The target is an N-acetyltransferase domain-containing protein: MDAPAALELRIVPANEATWDDLQTILTGTAGNCQCQRQRLGDRDWWHMPPSERGAILREETHCDDPRAAETIGLVAYDGDEPVAWCAVDRRSVFGRLRGSPVPWAGRDEDKDDDTVWAIACMIVRKGHRGRGHTYPLVAAAVEHARARGAAAIEGYPLLTAGSQVIWDELNVGALGPFTAAGFAEITHPTKRRLVMRLDL

The starting binder is a nanobody, numbered sequentially along its chain: QVQLVESGGGLVQAGGSLRLSCAASGSTFTFFFMGWYRQAPGKQREVVATSYGPGIPLYADSVKGRFTISRDNDKNTVDLQMNNLKPEDTADYYCRAGRFSSSGRSLDYWGQGTQVTVSS

In silico complex, binder last:
């Protein structure tokens, strides 16, 4: 197992990153999605072209605007290289989560509780994977939410042990980074999906 | 200005134990991670153990089961308990910590190092 890559990782709110750097992270399949899968319901998702998805993400991140009051995510750099992205915001902002069975199965949660935040999407740049970048990224997302008054933060990782996993399925994240950051399992609604939560 | 100061290094015989401590001077910050790294003569610096929060720490395979990292957020310290030491553990050991500024940018700090020598 290689050492975590935290040694030189610099993590900033996305408004302090350039749009070009974020687009460099979101190449290939991630570029088609622009991290909108968790925000958009199925009908809106299927009818929206990738260029429009990008425009929405640009507006939500406020890239190139260091004075912005809010942003939906974080960008990580290894030296000058943009290497990873994390979407983190109030759980209610992610419309797909509201309609998905995974976050809610077996729970009596208020879906509109804006004090609960979510890590909805993490993308590690093609060619930079397998270096442990999601460990500092999850830790940074926790502190980002805490600084903004979150009472709790959740993630919905995919179990990878003993199963075939494509990288697109890992956009929700693997379990390890969440357990390292102190999240606890709340429910295990499917064979491979968990609800992980950290009270703040 | 924040400084990380390591202590507890020294000479120890193989099979022995040593406890390293790292303290952040100057103020009380919440660090989103703290960790220990080492560099043996002529080798590249490598991670030994990291803590990204109150959860399970990460360890290099070479030290699993022998080393334990622990944090005290009230004192802003991170310790490394090193048991069953081997000559291969001989290195300069460095503390590292990361925090966020009020503007939300990550800031990274390194200590000056403490030397550990394990004799056979």
């Amino acid at each position: 197992m290689d050492a975590p890559a935290a040694l030189e990782l610099r993590i900033v709110p996305a408004n302090e990153a350039t749009w070009d750097d974020l687009q460099t992270i979101l190449t290939g399949t991630a570029g088609n999605c622009q991290c909108q899968r968790q925000r958009l319901g199925d009908r809106d998702w299927w009818h929206m072209p990738p260029s429009e998805r990008g425009a929405i993400l640009r507006e939500e991140t406020h890239c190139d605007d260091p004075r912005a009051a809010e942003t939906i995510g974080l960008v990580a750099y290894d030296g000058d290289e943009p290497v990873a992205w994390c979407a983190v915001d109030r759980r209610s902002v992610f419309g797909r989560l509201r309609g998905s069975p995974v976050p809610w199965a077996g729970r009596d949660e208020d879906k509109d509780d804006d004090t609960v935040w979510a890590i909805a999407c993490m993308i590690v740049r093609k060619g930079h994977r397998g270096r442990g970048h999601t460990y500092p990224l999850v830790a940074a997302a926790v502190e980002h939410a805490r600084a903004r008054g979150a009472a709790a933060i959740e993630g919905y990782p995919l179990l990878t042990a003993g199963s075939q996993v494509i990288w697109d399925e890992l956009n929700v994240g693997a379990l390890g980074p969440f357990t390292a950051a102190g999240f606890a399992e709340i429910t295990h609604p499917t064979k491979r999906r968990l609800v992980m939560r950290l009270d703040l | 200005q924040v400084q990380l100061v390591e202590s507890g290094g020294g000479l120890v015989q193989a099979g022995g134990s040593l406890r390293l401590s790292c303290a952040a001077s100057g103020s009380t910050f919440t660090f989103f991670f703290m960790g220990w790294y080492r560099q043996a003569p002529g080798k590249q610096r490598e991670v030994v153990a990291t803590s990204y929060g109150p959860g399970i720490p990460l360890y290099a395979d070479s030290v699993k089961g022998r080393f334990t990292i622990s944090r005290d957020n009230d004192k802003n310290t991170v310790d490394l308990q090193m048991n069953n030491l081997k000559p291969e553990d001989t290195a300069d050991y460095y503390c590292r910590a990361g925090r966020f500024s009020s503007s939300g940018r990550s800031l990274d700090y390194w200590g000056q190092g403490t030397q550990v020598t394990v004799s056979s």

All structures and changes in binding described here are predicted, and none is measured.

## Design 1: Arg99Lys

The binder bearing Arg99Lys is predicted to fall far short of the starting sequence, which remains the working design. Arg99, in CDR3, has no lasting contact with the target, yet with lysine the nanobody cannot be placed reliably. The charge is conserved, and the contacts do not explain the loss.

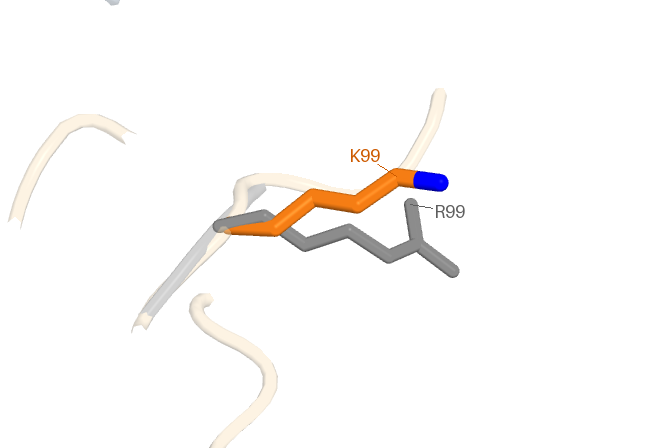
Arg99Lys has no target residue near enough to draw; close-ups show the old side chain in gray, the new one in orange and any target residues in blue. Each close-up shows one of several predicted models, with close polar atoms joined by dashes; only those that persist from model to model count as bonds in the text.

## Design 2: Leu58Met

The prediction marks Leu58Met as probably a much worse binder. Leu58, in CDR2, rests against the target's helical Tyr135, whereas methionine yields no dependable complex. A longer, more flexible side chain may suit this aromatic surface less well than a branched one.

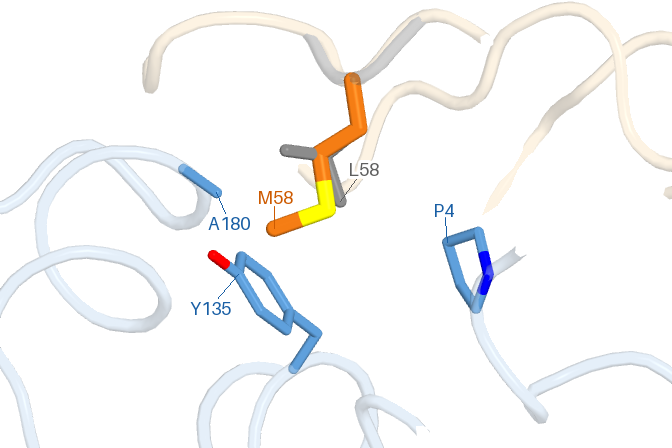
Leu58Met is overlaid on the earlier pose, with target Pro4, Tyr135 and Ala180.

## Design 3: Phe33Tyr

According to the prediction, the Phe33Tyr variant binds about as well as the working design. Phe33, in CDR1, has no consistent partner, while tyrosine reaches the target's Leu7. The ring is preserved and the hydroxyl appears tolerated, but the added contact brings no clear benefit, so Phe33 stays.

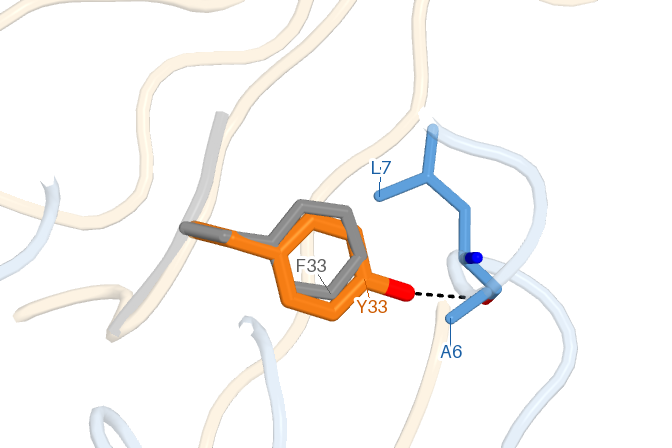
Phe33Tyr is shown with target Ala6 and Leu7.

## Design 4: Phe33Arg + Leu58Phe

In silico, Phe33Arg + Leu58Phe should sharply lower affinity. No convincing binding mode remains. One edit replaces a CDR1 ring with a positive charge, and the other enlarges the CDR2 side chain that meets target Tyr135. Either a poorly solvated charge or crowding could be responsible.

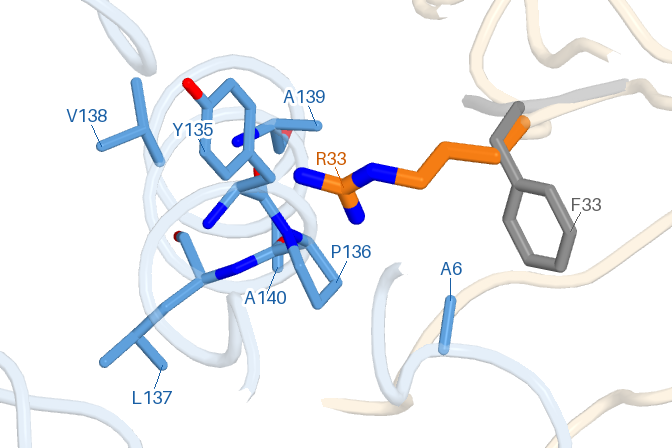
Phe33Arg is overlaid on the earlier pose, with target Ala6 and Tyr135 through Ala140.

## Design 5: Ile56Val + Ser106Asp

It seems from the modelling that the Ile56Val + Ser106Asp variant binds far less strongly than the working design. Ile56, in CDR2, forms a backbone hydrogen bond with target Thr179. Ser106, in CDR3, lies against target Ile11 and hydrogen-bonds to its backbone.

The variant has no trustworthy placement. Aspartate may be costly beside a strand that presents carbonyl oxygens and a nonpolar side chain, although neither edit is tested alone.

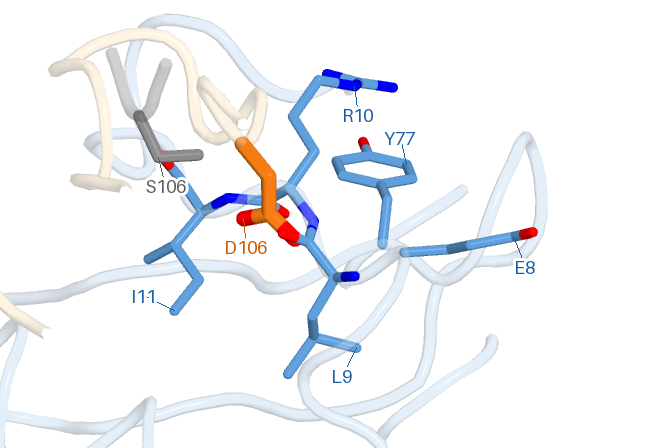
Ser106Asp is overlaid on the earlier pose, with target Glu8, Leu9, Arg10 and Ile11.

## Design 6: Tyr52Phe + Asp108Pro

What Tyr52Phe + Asp108Pro produces is much weaker predicted binding. Tyr52, in CDR2, nestles among target Ala6, Tyr135, Pro136 and Ala139, while Asp108, in CDR3, only grazes target Leu7. After the edits the interface is undefined. Phenylalanine removes a hydroxyl, and proline removes a charge and restricts the backbone, so the damage could arise in either loop.

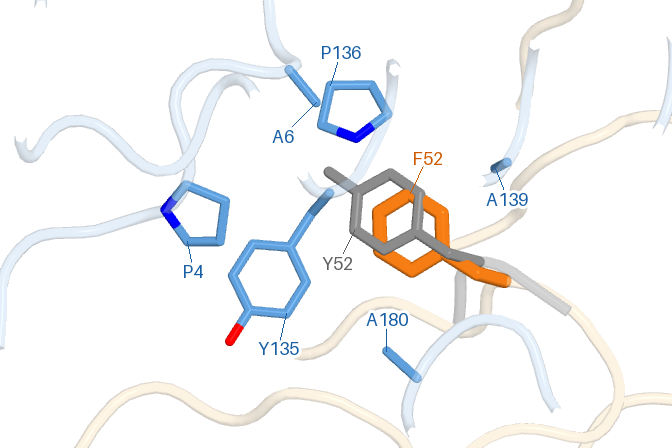
Tyr52Phe is overlaid on the earlier pose, with target Ala6, Tyr135, Pro136 and Ala139.

## Design 7: Phe32Val

The binder bearing Phe32Val is computed to underperform the working design by a wide margin. Phe32, in CDR1, covers Ala139 on a target helix, and valine gives no reliable fit. Alanine's small side chain leaves room for a broad ring, and valine is probably too short to fill that space.

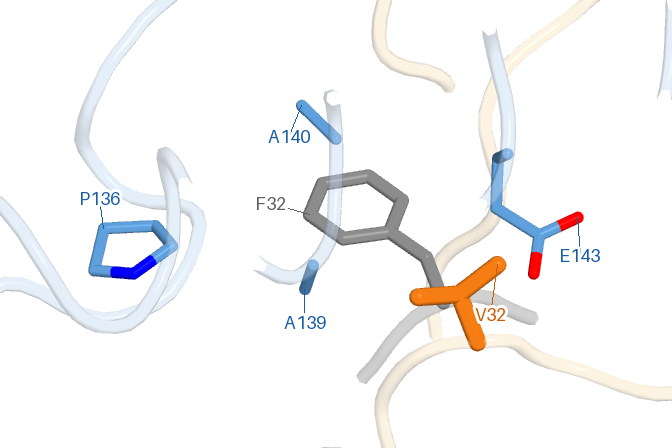
Phe32Val is shown with target Pro136, Ala139, Ala140 and Glu143.

## Design 8: Gly55Tyr

Gly55Tyr is modelled as probably a far poorer binder. The backbone of Gly55, in CDR2, hydrogen-bonds to that of target Ala180, and with tyrosine the nanobody finds no well-defined position. Glycine permits close approach and unusual backbone angles, either of which a bulky residue might prevent.

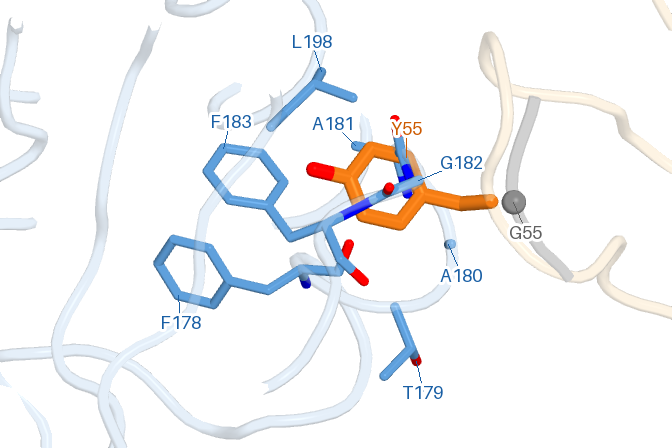
Gly55Tyr is overlaid on the earlier pose, with target Phe178 through Phe183.

## Design 9: Thr30Ser + Phe100Tyr

According to the prediction, the Thr30Ser + Phe100Tyr variant binds better than the working design, and it takes over that role. In CDR3, Tyr100 keeps phenylalanine's contacts with target Ala140 and Glu143, and also touches and hydrogen-bonds to target His144. In CDR1, Ser30 gives up threonine's glancing contact with target Glu143, while Phe32 extends its contacts to target Ile11, Pro136 and Ala140.

A hydroxyl is a natural partner for histidine, so tyrosine is a plausible source of the gain, but this design alone cannot separate the edits.

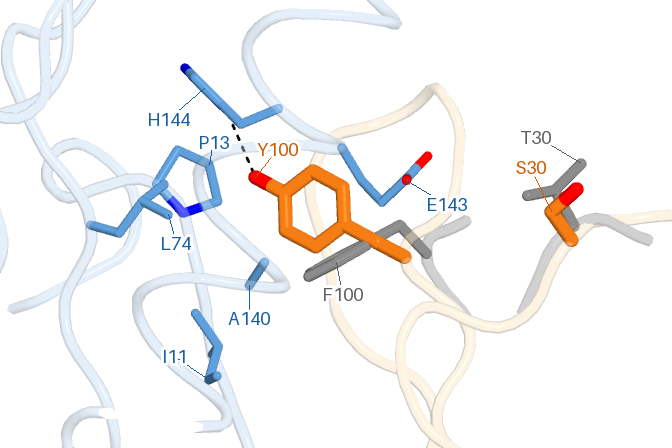
Thr30Ser + Phe100Tyr is shown with target Ile11, Ala140, Glu143 and His144.

## Design 10: Leu58Val

In silico, Leu58Val should raise affinity, and the edit joins the working design. Valine leans on target Tyr135 just as leucine does, so no new partner explains the gain. Together with the methionine result, this suggests that the site prefers a compact, branched side chain.

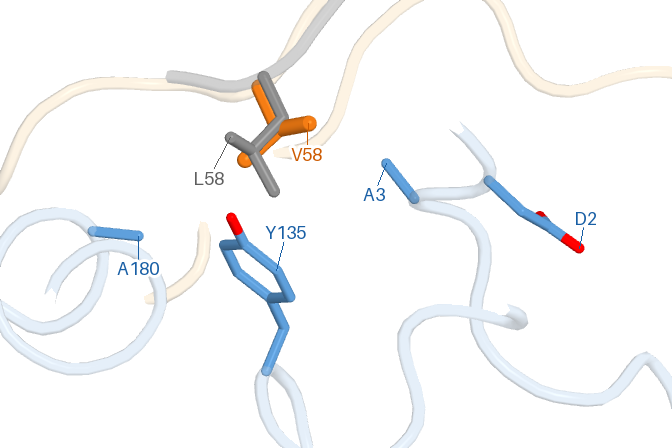
Leu58Val is shown with target Asp2, Ala3, Tyr135 and Ala180.

## Design 11: Tyr100Phe

The Tyr100Phe variant appears, by computation, to bind much less strongly than the working design. The ring still meets target Ala140 and Glu143, but both the contact and the hydrogen bond with target His144 disappear.

Elsewhere, binder Phe32 parts from target Pro136, binder Phe33 loses a contact it has acquired with target Leu9, and binder Arg96 loses its hydrogen bond to the backbone of target Ala6. Like charges also approach: binder Arg105 nears target Arg10, and binder Asp108 nears target Glu8. This reversal isolates the hydroxyl, which may help seat an aromatic ring here in a way that suits the wider interface.

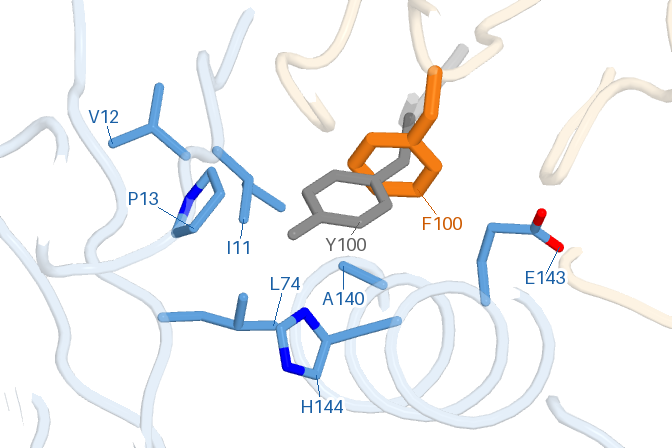
Tyr100Phe is shown with target Ile11, Ala140, Glu143 and His144.

## Design 12: Tyr100Asn

What Tyr100Asn yields is far weaker computed binding. Tyrosine spans target Ala140, Glu143 and His144, whereas asparagine leaves no credible complex. Asparagine can form hydrogen bonds, but it probably lacks the reach and nonpolar surface needed to cover this patch.

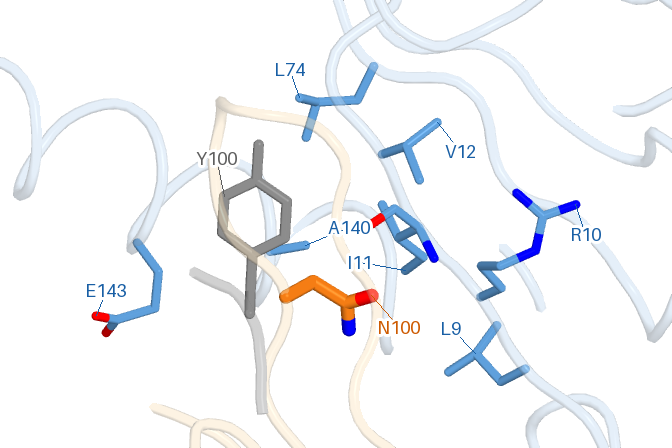
Tyr100Asn is overlaid on the earlier pose, with target Ile11, Leu74, Ala140 and Glu143.

## Design 13: Tyr52His + Asp108Pro

The binder bearing Tyr52His + Asp108Pro is expected to perform far below the working design. Binder Tyr52 now sits against target Tyr135, Pro136, Ala139 and Ala180, and binder Asp108 brushes target Leu7, Glu8 and Leu9. The variant cannot be positioned with any certainty.

The smaller, more polar histidine may match that largely nonpolar patch poorly. However, both substitutions at position 52 come with Asp108Pro, which could account for both losses by itself.

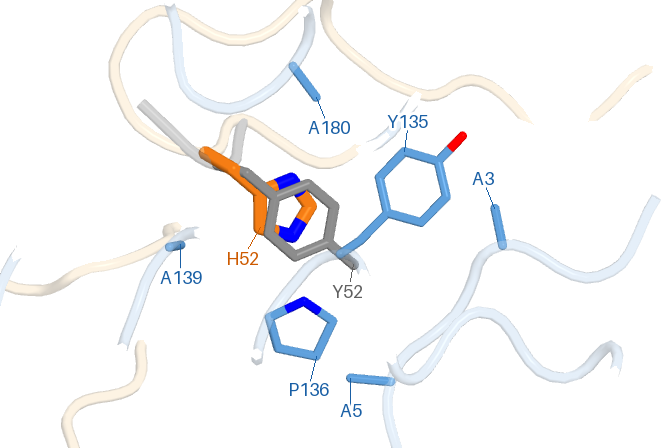
Tyr52His is overlaid on the earlier pose, with target Tyr135, Pro136, Ala139 and Ala180.

## Design 14: Ile56Thr + Tyr100Met

The prediction marks Ile56Thr + Tyr100Met as probably a better binder, and both edits enter the working design. Thr56 retains isoleucine's branched shape and its backbone hydrogen bond with target Thr179. Met100 keeps the contacts with target Ala140 and Glu143 but gives up those with His144. Binder Arg105 also settles against target Glu16.

The hydrogen bond to target His144 is therefore dispensable in this setting. Flexible methionine may fit the helix without the anchoring that a rigid ring seems to need, or threonine may supply a gain that outweighs the loss. The contacts do not decide between these readings.

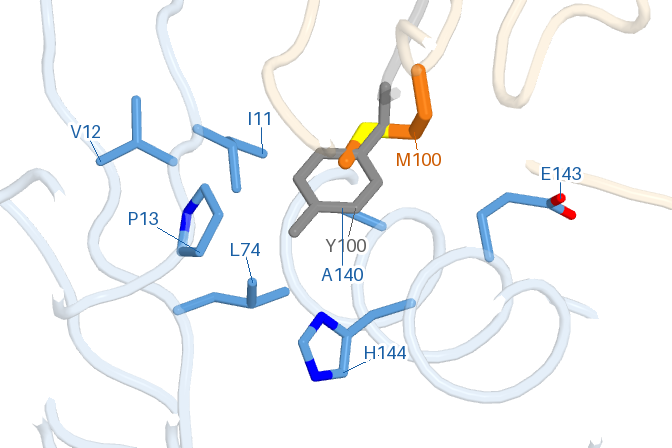
Tyr100Met is shown with target Ile11, Ala140, Glu143 and His144.

## Design 15: Gly104Leu + Ser106Tyr

According to the prediction, the Gly104Leu + Ser106Tyr variant binds far worse than the working design. In CDR3, Gly104 skims target Ile11, Val12 and Pro13, and Ser106 hydrogen-bonds to the backbone of that isoleucine. With both enlarged, no reliable arrangement emerges. Added bulk at either position could hold the loop too far from the target strand for their backbones to pair.

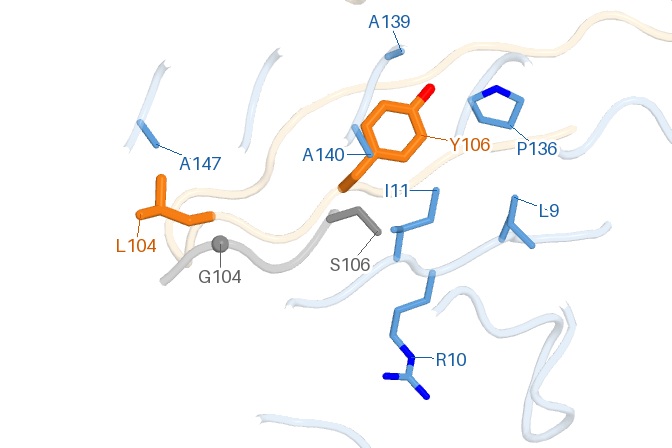
Gly104Leu + Ser106Tyr is shown with target Leu9, Arg10, Ile11 and Ala140.

## Design 16: Phe33Arg + Met100Phe

In silico, Phe33Arg + Met100Phe should greatly reduce affinity. Binder Phe33 lies against target Leu9 and binder Met100 against target Ala140 and Glu143, but the variant's binding mode is unresolved. Both edits are suspect: arginine brings charge to a hydrophobic contact, as part of a second unfavorable pair, and phenylalanine at position 100 already fares poorly against tyrosine.

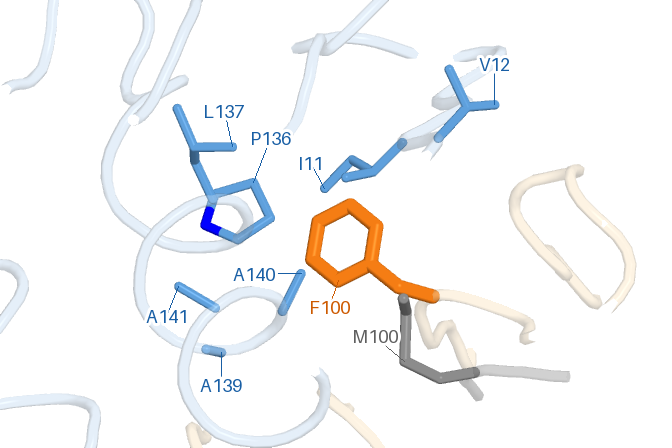
Met100Phe is overlaid on the earlier pose, with target Ile11, Pro136, Ala139 and Ala140.

## The final design

The best overall is design 14, which carries Thr30Ser + Ile56Thr + Leu58Val + Phe100Met relative to the start and is predicted to bind far better than it.

Its sequence is: QVQLVESGGGLVQAGGSLRLSCAASGSTFSFFFMGWYRQAPGKQREVVATSYGPGTPVYADSVKGRFTISRDNDKNTVDLQMNNLKPEDTADYYCRAGRMSSSGRSLDYWGQGTQVTVSS

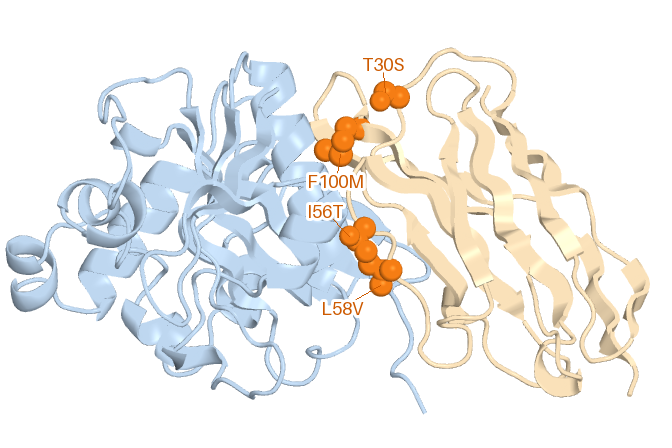
The final complex is shown with the target in pale blue, the binder in pale orange and the side chains that differ from the start as orange spheres.

## What the target wants

The predictions favor nonpolar cover for the target helix running from Tyr135 to Glu143. The binder supplies aromatic rings at positions 32 and 52, a compact valine at 58, and methionine (alongside Thr56) or tyrosine at 100.

They also favor backbone pairing on both sides of that helix. Binder Gly55 and Thr56 meet target Ala180 and Thr179, while binder Ser106 meets target Ile11, and positions 55 and 106 seem best kept small. In the final model, binder Asp108 hydrogen-bonds to the backbone of target Leu9, which binder Phe33 also touches, and binder Arg105 forms a salt bridge with target Glu16. Binder Tyr37, Arg45, Arg96 and Trp110 gather around target Leu7.

Among binder edits, the predictions disfavor valine at 32, tyrosine at 55, methionine at 58, lysine at 99, and asparagine or phenylalanine at 100. Arginine at 33, proline at 108, aspartate at 106 and bulk at 104 or 106 also look unfavorable, though the evidence comes only from paired edits.